# Tracing a minibinder interface on a DUF924 protein

Our target is a DUF924 domain-containing protein: MTHSHDHEEVLSFWFDTLTPGQWFRRDDALDETIATRFGALLDAARRGELCHWRDSDRGRLAEVIVIDQFSRNVYRGDPRAFSHDAQALVLAQEAVRLGCDHRLSLTQRPFLYMPWMHSESLIIHQEAIRLFAQPGLERHLDVEHRHRAILERFGRYPHRNDALGRDSTSEERTFLTTPGSSF

Our starting design is a 73-residue minibinder: SKMEKIVEKLIKKMEKGEVSEKDMEKIMWVYWNHVLMGLDKDNPVSDELKDKFTKALEEYLHKNKVTKYRVFL

In silico complex, binder last:
Amino acid sequence: MTHSHDHEEVLSFWFDTLTPGQWFRRDDALDETIATRFGALLDAARRGELCHWRDSDRGRLAEVIVIDQFSRNVYRGDPRAFSHDAQALVLAQEAVRLGCDHRLSLTQRPFLYMPWMHSESLIIHQEAIRLFAQPGLERHLDVEHRHRAILERFGRYPHRNDALGRDSTSEERTFLTTPGSSF
Amino acid sequence: SKMEKIVEKLIKKMEKGEVSEKDMEKIMWVYWNHVLMGLDKDNPVSDELKDKFTKALEEYLHKNKVTKYRVFL
Repeated sequence: MTHSHDHEEVLSFWFDTLTPGQWFRRDDALDETIATRFGALLDAARRGELCHWRDSDRGRLAEVIVIDQFSRNVYRGDPRAFSHDAQALVLAQEAVRLGCDHRLSLTQRPFLYMPWMHSESLIIHQEAIRLFAQPGLERHLDVEHRHRAILERFGRYPHRNDALGRDSTSEERTFLTTPGSSF
Repeated sequence: SKMEKIVEKLIKKMEKGEVSEKDMEKIMWVYWNHVLMGLDKDNPVSDELKDKFTKALEEYLHKNKVTKYRVFL
């Protein structure tokens, strides 16, 4: 019964129950809610067990959100927050190749693209800029440029260093004291 | 628009440095809902005003060393 939740429940939770402030603001109570309610689902998603969700655009989006977003809520401060980012990216790349993104709403589309923004690869960010360069996503394109600039400067996202056991350089420590350095 | 007047007022507060804790919460709520996500189609905010708000927010957070809010995903 690892699949007691369907993809519509995930989407309703993320887009209807939560507000944008809950997406972008650290909230330990939300982290606990996601871990308690969706933790088994996240484990199943990380094992690739949600393949039937790929039968629809909305199911593909939900699988990406579970792996990319719920991992960050459930495993905050732990390497497992990021360990399956490439899995989410590959699923999202397939969805985009099939035109899935253009059938999603402008509110939903940035979350399908989020695995590109979360990549530490400048090659991937080259594609991310093209994806976000569309009408209705102008502010998200601004955000993508800022993420890419961090990678151009440091070669990695410094805010992940502690969770990943990476020693920060002095320049990275200075950067980490500035607004927008952690996401 | 009603939202644009709110945005203009909040920009002025940030520029003057007259931002209470309640003001900060409202500023971040406006940023996430109306500037970044554009969720209220009935009260749109022009791209020019979104740019001014974002710039004022970034300058305020930097000047006052406020790091607890995520302005980027």

Let's begin with the site. The target offers nonpolar side chains, including P20, W23, F24, M114 and V143, alongside the positive charges of R25, R139 and R146. The binder meets them with its second and third helices, the loop between these, and its C-terminal tail.

Every structure and outcome here is computed, and none is measured. Each trial makes replacements in the best design so far, which we call the template.

## Trial 1: M37F and K68N

Here we examine M37F with K68N. Predicted binding is greatly enhanced. In the connecting loop, M37 lies against target P20, W23, F24 and T107. The binder now shifts, and F37 settles among target L106, T107, P110, L137 and H140, a largely nonpolar patch that plausibly suits a phenyl ring.

In the tail, K68 has no lasting partner, while N68 makes a hydrogen bond with target R26, backbone to backbone. Either replacement could be responsible, and both enter the template.

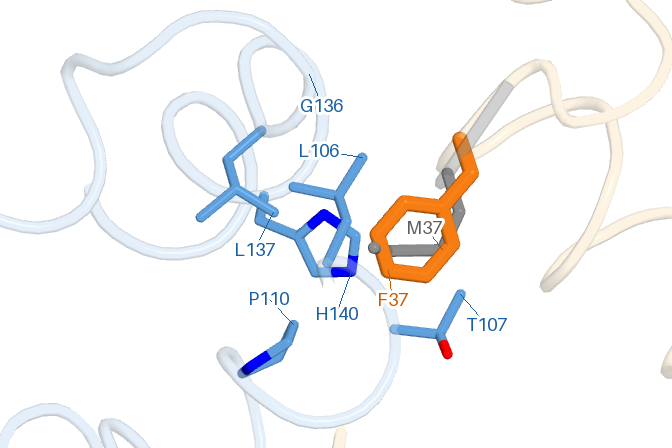
M37F near target L106, P110, L137 and H140, with the old binder laid onto the new pose, the old side chain gray, the new one orange and the target blue. Throughout, dashed lines are the polar contacts of just the one model drawn; the description keeps to bonds found in a majority of the models.

## Trial 2: F37Y and Y69I

Predicted binding strength for the F37Y and Y69I variant is far lower than for the template. F37Y adds a hydroxyl at the patch we just met, and Y69I removes a tail tyrosine that rests on target R25 and hydrogen-bonds to it. Burying a hydroxyl may be costly, but there is no reliable pose to check that against.

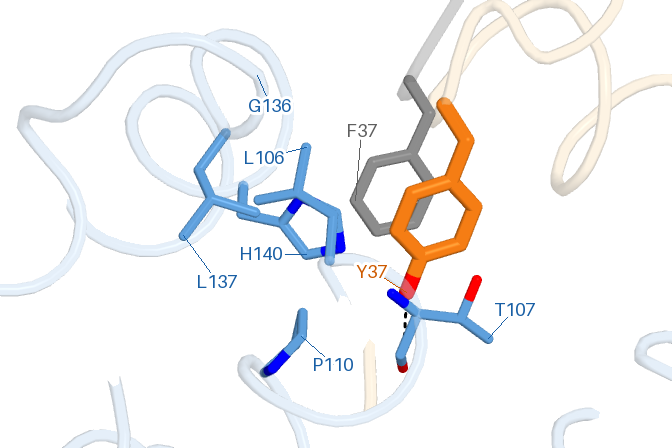
F37Y with target L106, P110, L137 and H140.

## Trial 3: Y31F and E58Q

Y31F with E58Q is expected to weaken binding sharply. On helix 2, Y31 leans on target F24, while F31 finds no stable contact. On helix 3, E58 forms a salt bridge with target R146, which neutral Q58 only grazes. The lost charge is a plausible cause, although binder D47 also lets go of target R139.

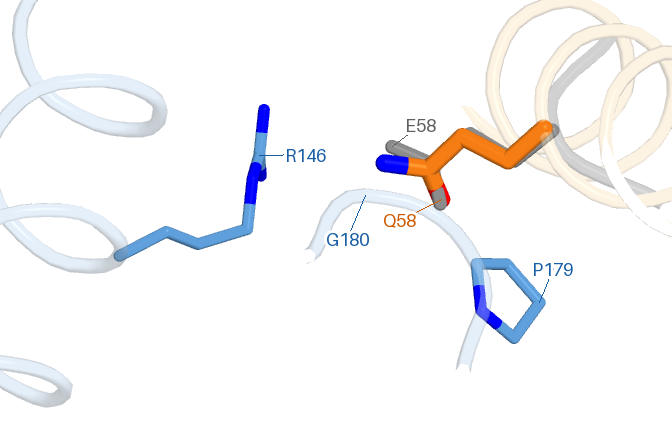
E58Q beside target R146, P179 and G180.

## Trial 4: L36I and E58F

Now we examine L36I with E58F. Modelled binding is diminished. At the end of helix 2, I36 sits against target H140, which L36 only brushes. F58 lies along target R146 but cannot keep the salt bridge. The pose shifts too, separating binder E25 from target T19 and R25, so the new packing may not repay the lost polar contacts.

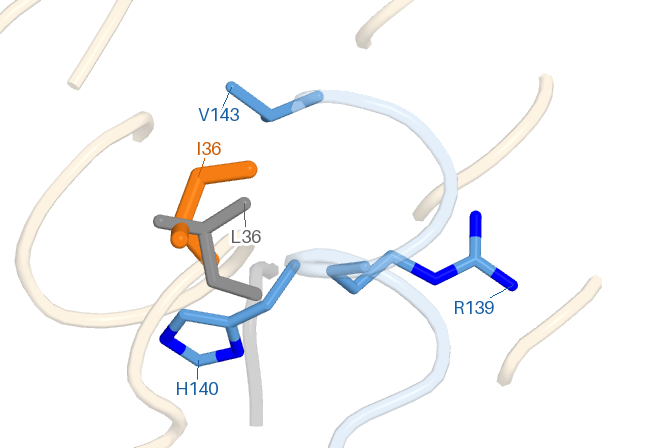
L36I near target R139, H140 and V143.

## Trial 5: L39F and F72I

Computed binding for the L39F and F72I variant is much weaker than for the template. In the loop, L39 rests on target T107, whereas the larger F39 scarcely engages it. In the tail, I72 keeps the contacts of F72 with target V143, H147 and F183 but loses R146. Both positions stay hydrophobic, which suggests that shape matters.

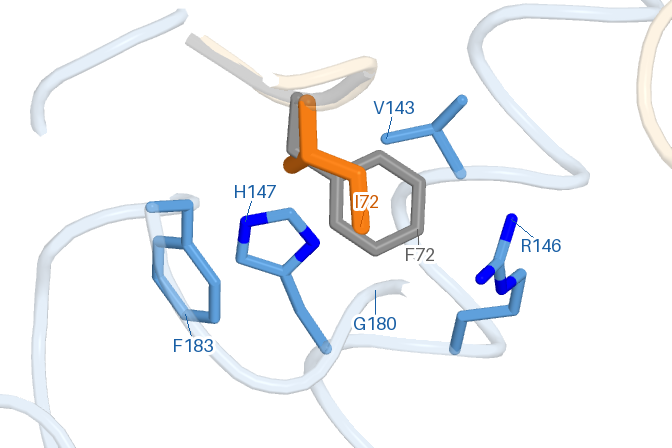
F72I among target V143, R146, H147 and F183.

## Trial 6: K26L and L73A

K26L with L73A is expected to weaken binding greatly. Position 26, on helix 2, makes no sustained contact either way. The terminal L73, however, nestles among target W23, F24, F111 and M114, with a backbone hydrogen bond to H118. Alanine manages only a faint touch on H118, probably leaving that hydrophobic pocket unfilled.

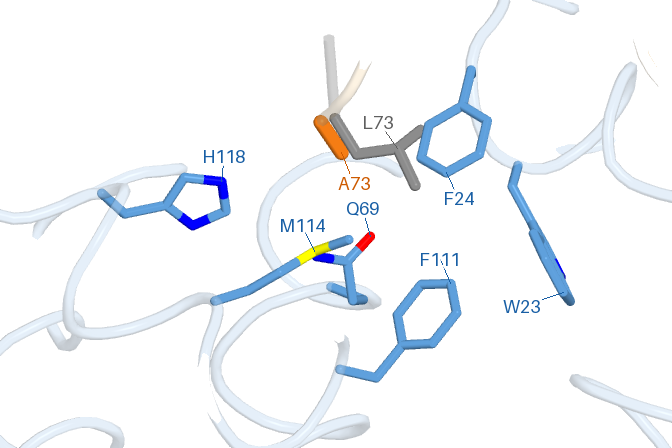
L73A with target W23, F24, F111, M114 and H118.

## Trial 7: M28L and L36F

Here we consider M28L and L36F, both on helix 2. Predicted binding is strongly diminished. M28 covers target G21 and F24, while branched L28 merely skims R25. F36 makes fuller contact than leucine, reaching target R139, H140 and V143, but binder E25 and W29 lose their partners. The gain at one end of the helix apparently cannot offset losses further back.

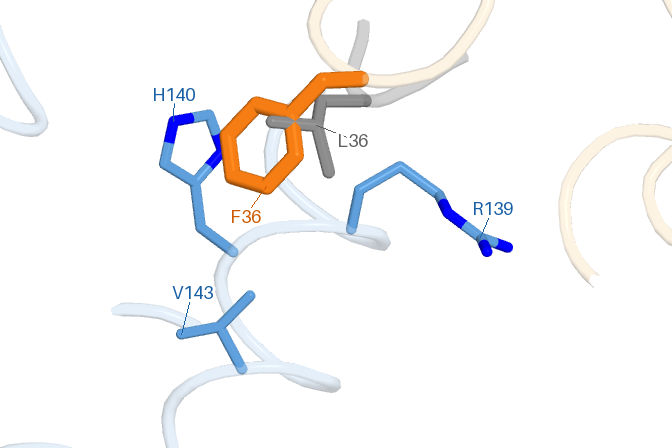
L36F beside target R139, H140 and V143.

## Trial 8: W32I and D47Q

Modelled binding strength for the W32I and D47Q variant falls far below the template's. On helix 2, the broad ring of W32 spans target P20, W23, F24, P110 and F111, and isoleucine retains only P20 and F24. On helix 3, Q47 loses the salt bridge and backbone hydrogen bond that D47 makes with target R139. Both losses could contribute.

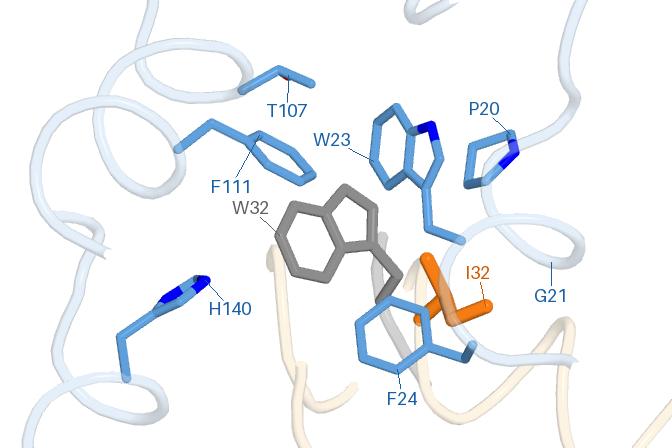
W32I near target P20, W23, F24 and F111.

## Trial 9: D51G and Y69F

D51G with Y69F is expected to weaken binding severely. Glycine removes the carboxylate that pairs with target R139 and may loosen helix 3. Phenylalanine lacks the hydroxyl of Y69, a hydrogen-bonding partner of target R25. The variant cannot be placed with confidence, so these explanations remain tentative.

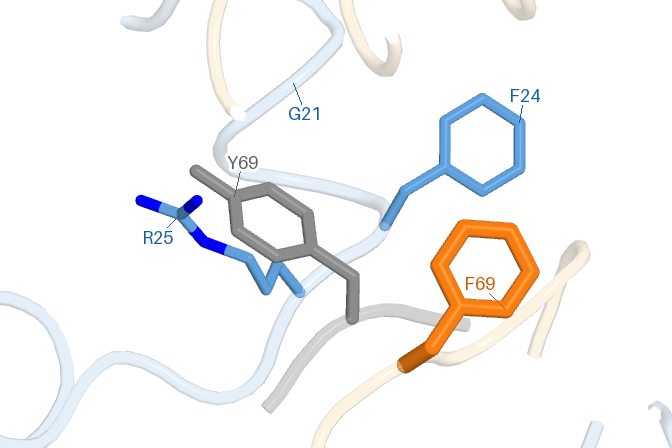
Y69F with target G21, F24 and R25.

## Trial 10: E58D and Y69W

We turn to E58D with Y69W. Computed binding is greatly diminished. The shorter D58 keeps the salt bridge to target R146. W69 spreads over target G21, F24 and R25 but lacks the tyrosine's hydrogen bond, and binder E25 loses its own to target T19. Those bonds may matter, though the contacts do not readily explain so large a drop.

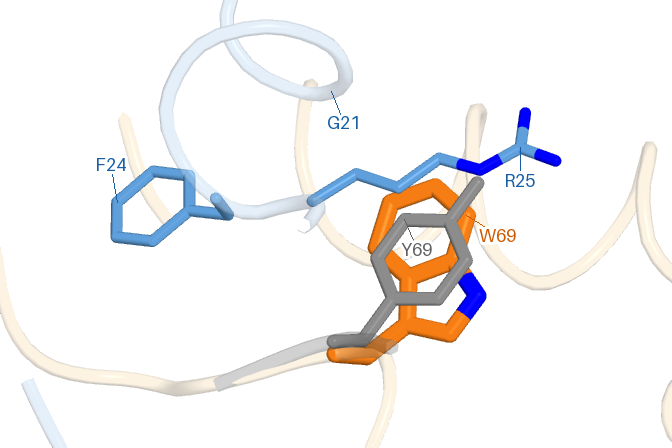
Y69W beside target G21, F24 and R25.

## Trial 11: W29I and F72E

Predicted affinity for the W29I and F72E variant is far lower than for the template. On helix 2, W29 lies against target P20, which I29 hardly reaches. E72 stays beside target V143, H147 and F183, yet loses R146 despite their opposite charges. A carboxylate is probably a poor fit where a phenyl ring sits.

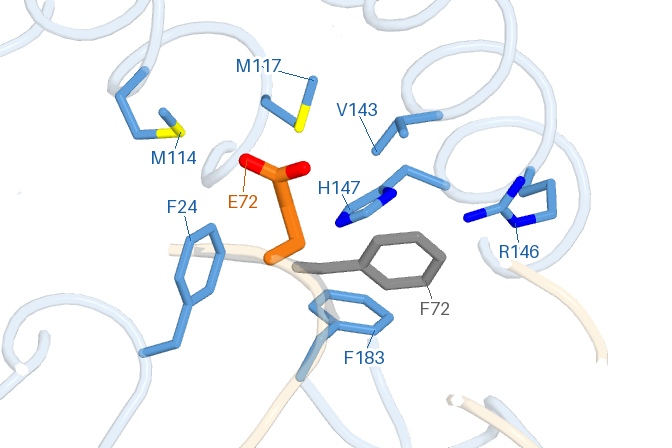
F72E among target V143, R146, H147 and F183.

## Trial 12: K50L and Y69F

K50L with Y69F is expected to weaken binding substantially. K50, on helix 3, lies against target R139 although both are positive. Leucine removes that repulsion, along with most of the contact. F69 leaves target R25 for F24 and F183, and the pose shifts. Together with trial 9, this hints that the tyrosine hydroxyl helps position the tail, though neither trial isolates it.

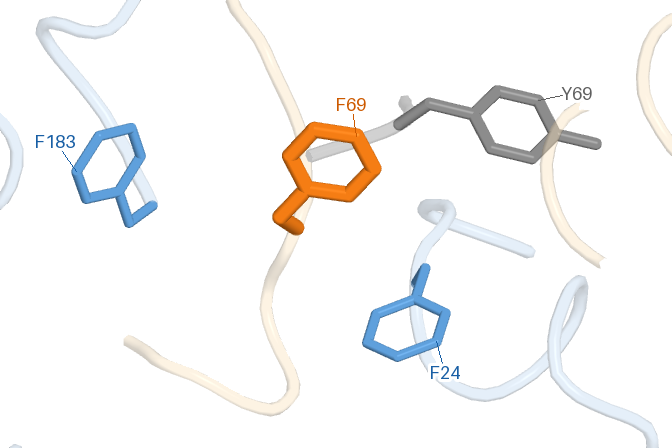
Y69F near target F24 and F183, with the old binder laid onto the new pose.

## Trial 13: K26L and T54I

Here we examine K26L with T54I. Predicted binding is enhanced. Position 26 again has no regular partner. On helix 3, T54 has none either, and I54 just brushes target R139. The contacts do not explain the gain; one possibility is that the new residues stabilize their helices. Both replacements join the template.

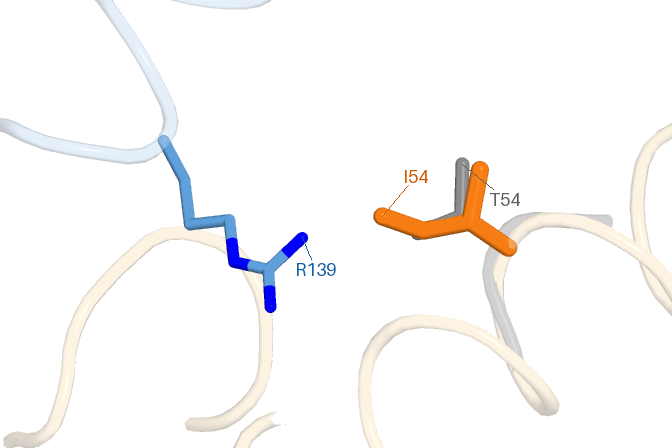
T54I beside target R139.

## Trial 14: Y31E and F37M

Computed binding strength for the Y31E and F37M variant is far below that of the updated template. E31 gives up the tyrosine's contact with target F24. Methionine, back at position 37, keeps target L106, T107 and H140 but misses P110 and L137. Binder F72 also loses contacts, so the two replaced rings may help seat the wider interface.

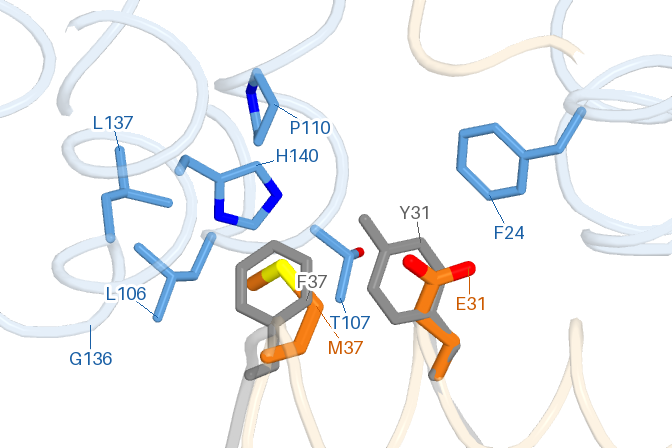
F37M and Y31E with target F24, L106, P110, L137 and H140.

## Trial 15: I54D and F72Q

I54D with F72Q is expected to weaken binding greatly. Aspartate, a poor helix former, replaces the isoleucine near target R139. Glutamine replaces the ring that meets target V143, R146, H147, G180 and F183. No dependable pose emerges, but lost aromatic packing would fit the other variants at position 72.

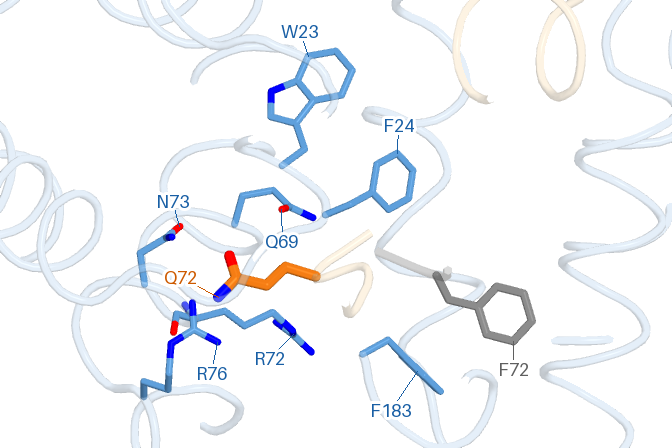
F72Q, with the variant laid onto the template's pose, near target W23, F24, R76 and F183.

## Trial 16: E25L and L73F

Now we consider E25L with L73F. Modelled binding is sharply diminished. On helix 2, a leucine side chain cannot reproduce the hydrogen bond from E25 to target T19. Phenylalanine may be too bulky for the place L73 fills among target W23, F24, F111 and M114. The variant's pose is too uncertain to tell.

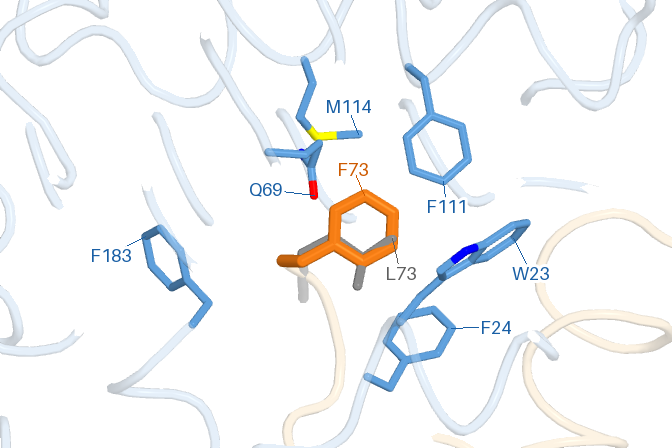
L73F among target W23, F24, F111 and M114.

## Trial 17: E25D and L36F

Predicted binding for the E25D and L36F variant is much weaker than for the template. Aspartate keeps the charge but may fall short of target T19. F36 adds bulk where leucine lightly touches target G136, R139, H140 and V143. Without a trustworthy pose, we cannot say what either new residue contacts.

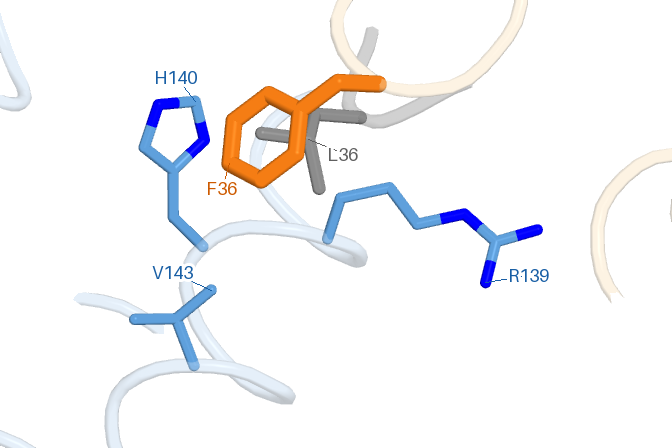
L36F with target R139, H140 and V143.

## The design with K26L, M37F, T54I and K68N

The best design overall comes from trial 13 and is predicted to bind far better than the start: SKMEKIVEKLIKKMEKGEVSEKDMELIMWVYWNHVLFGLDKDNPVSDELKDKFIKALEEYLHKNKVTNYRVFL

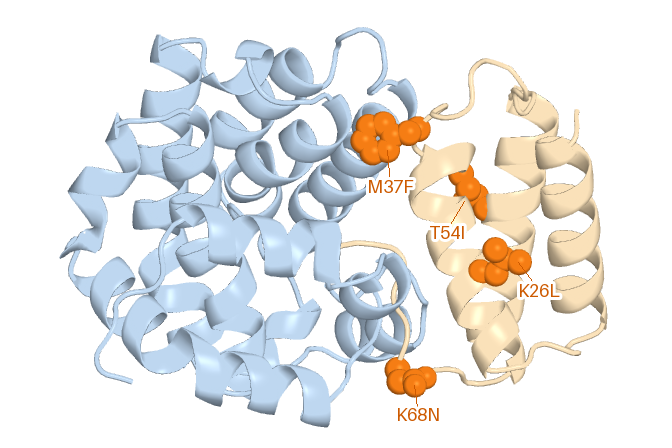
The whole complex, with the target pale blue, the binder pale orange and the side chains changed by K26L, M37F, T54I and K68N as orange spheres.

So what does this target want? Since replacements always come in pairs here, preferences at single positions are inferences. The predictions favor closely fitted hydrophobic side chains: a broad W32 across target W23, F24 and F111, F37 by target P110 and L137, F72 by target V143 and H147, and a medium-sized L73 by target F111 and M114. Binder M28, W29 and Y31 extend that cover over target P20, G21 and F24.

Around this core, they favor acidic partners for the target's arginines, with D47 and D51 facing R139 and E58 facing R146. They also favor E25 hydrogen-bonding to target T19, tyrosine at 69 beside target R25, and a tail backbone paired with target F24 and R26.

By the same predictions, we should avoid resizing the hydrophobic anchors, making them polar or neutralizing those acids, and be wary of extra bulk at binder positions 36 and 39.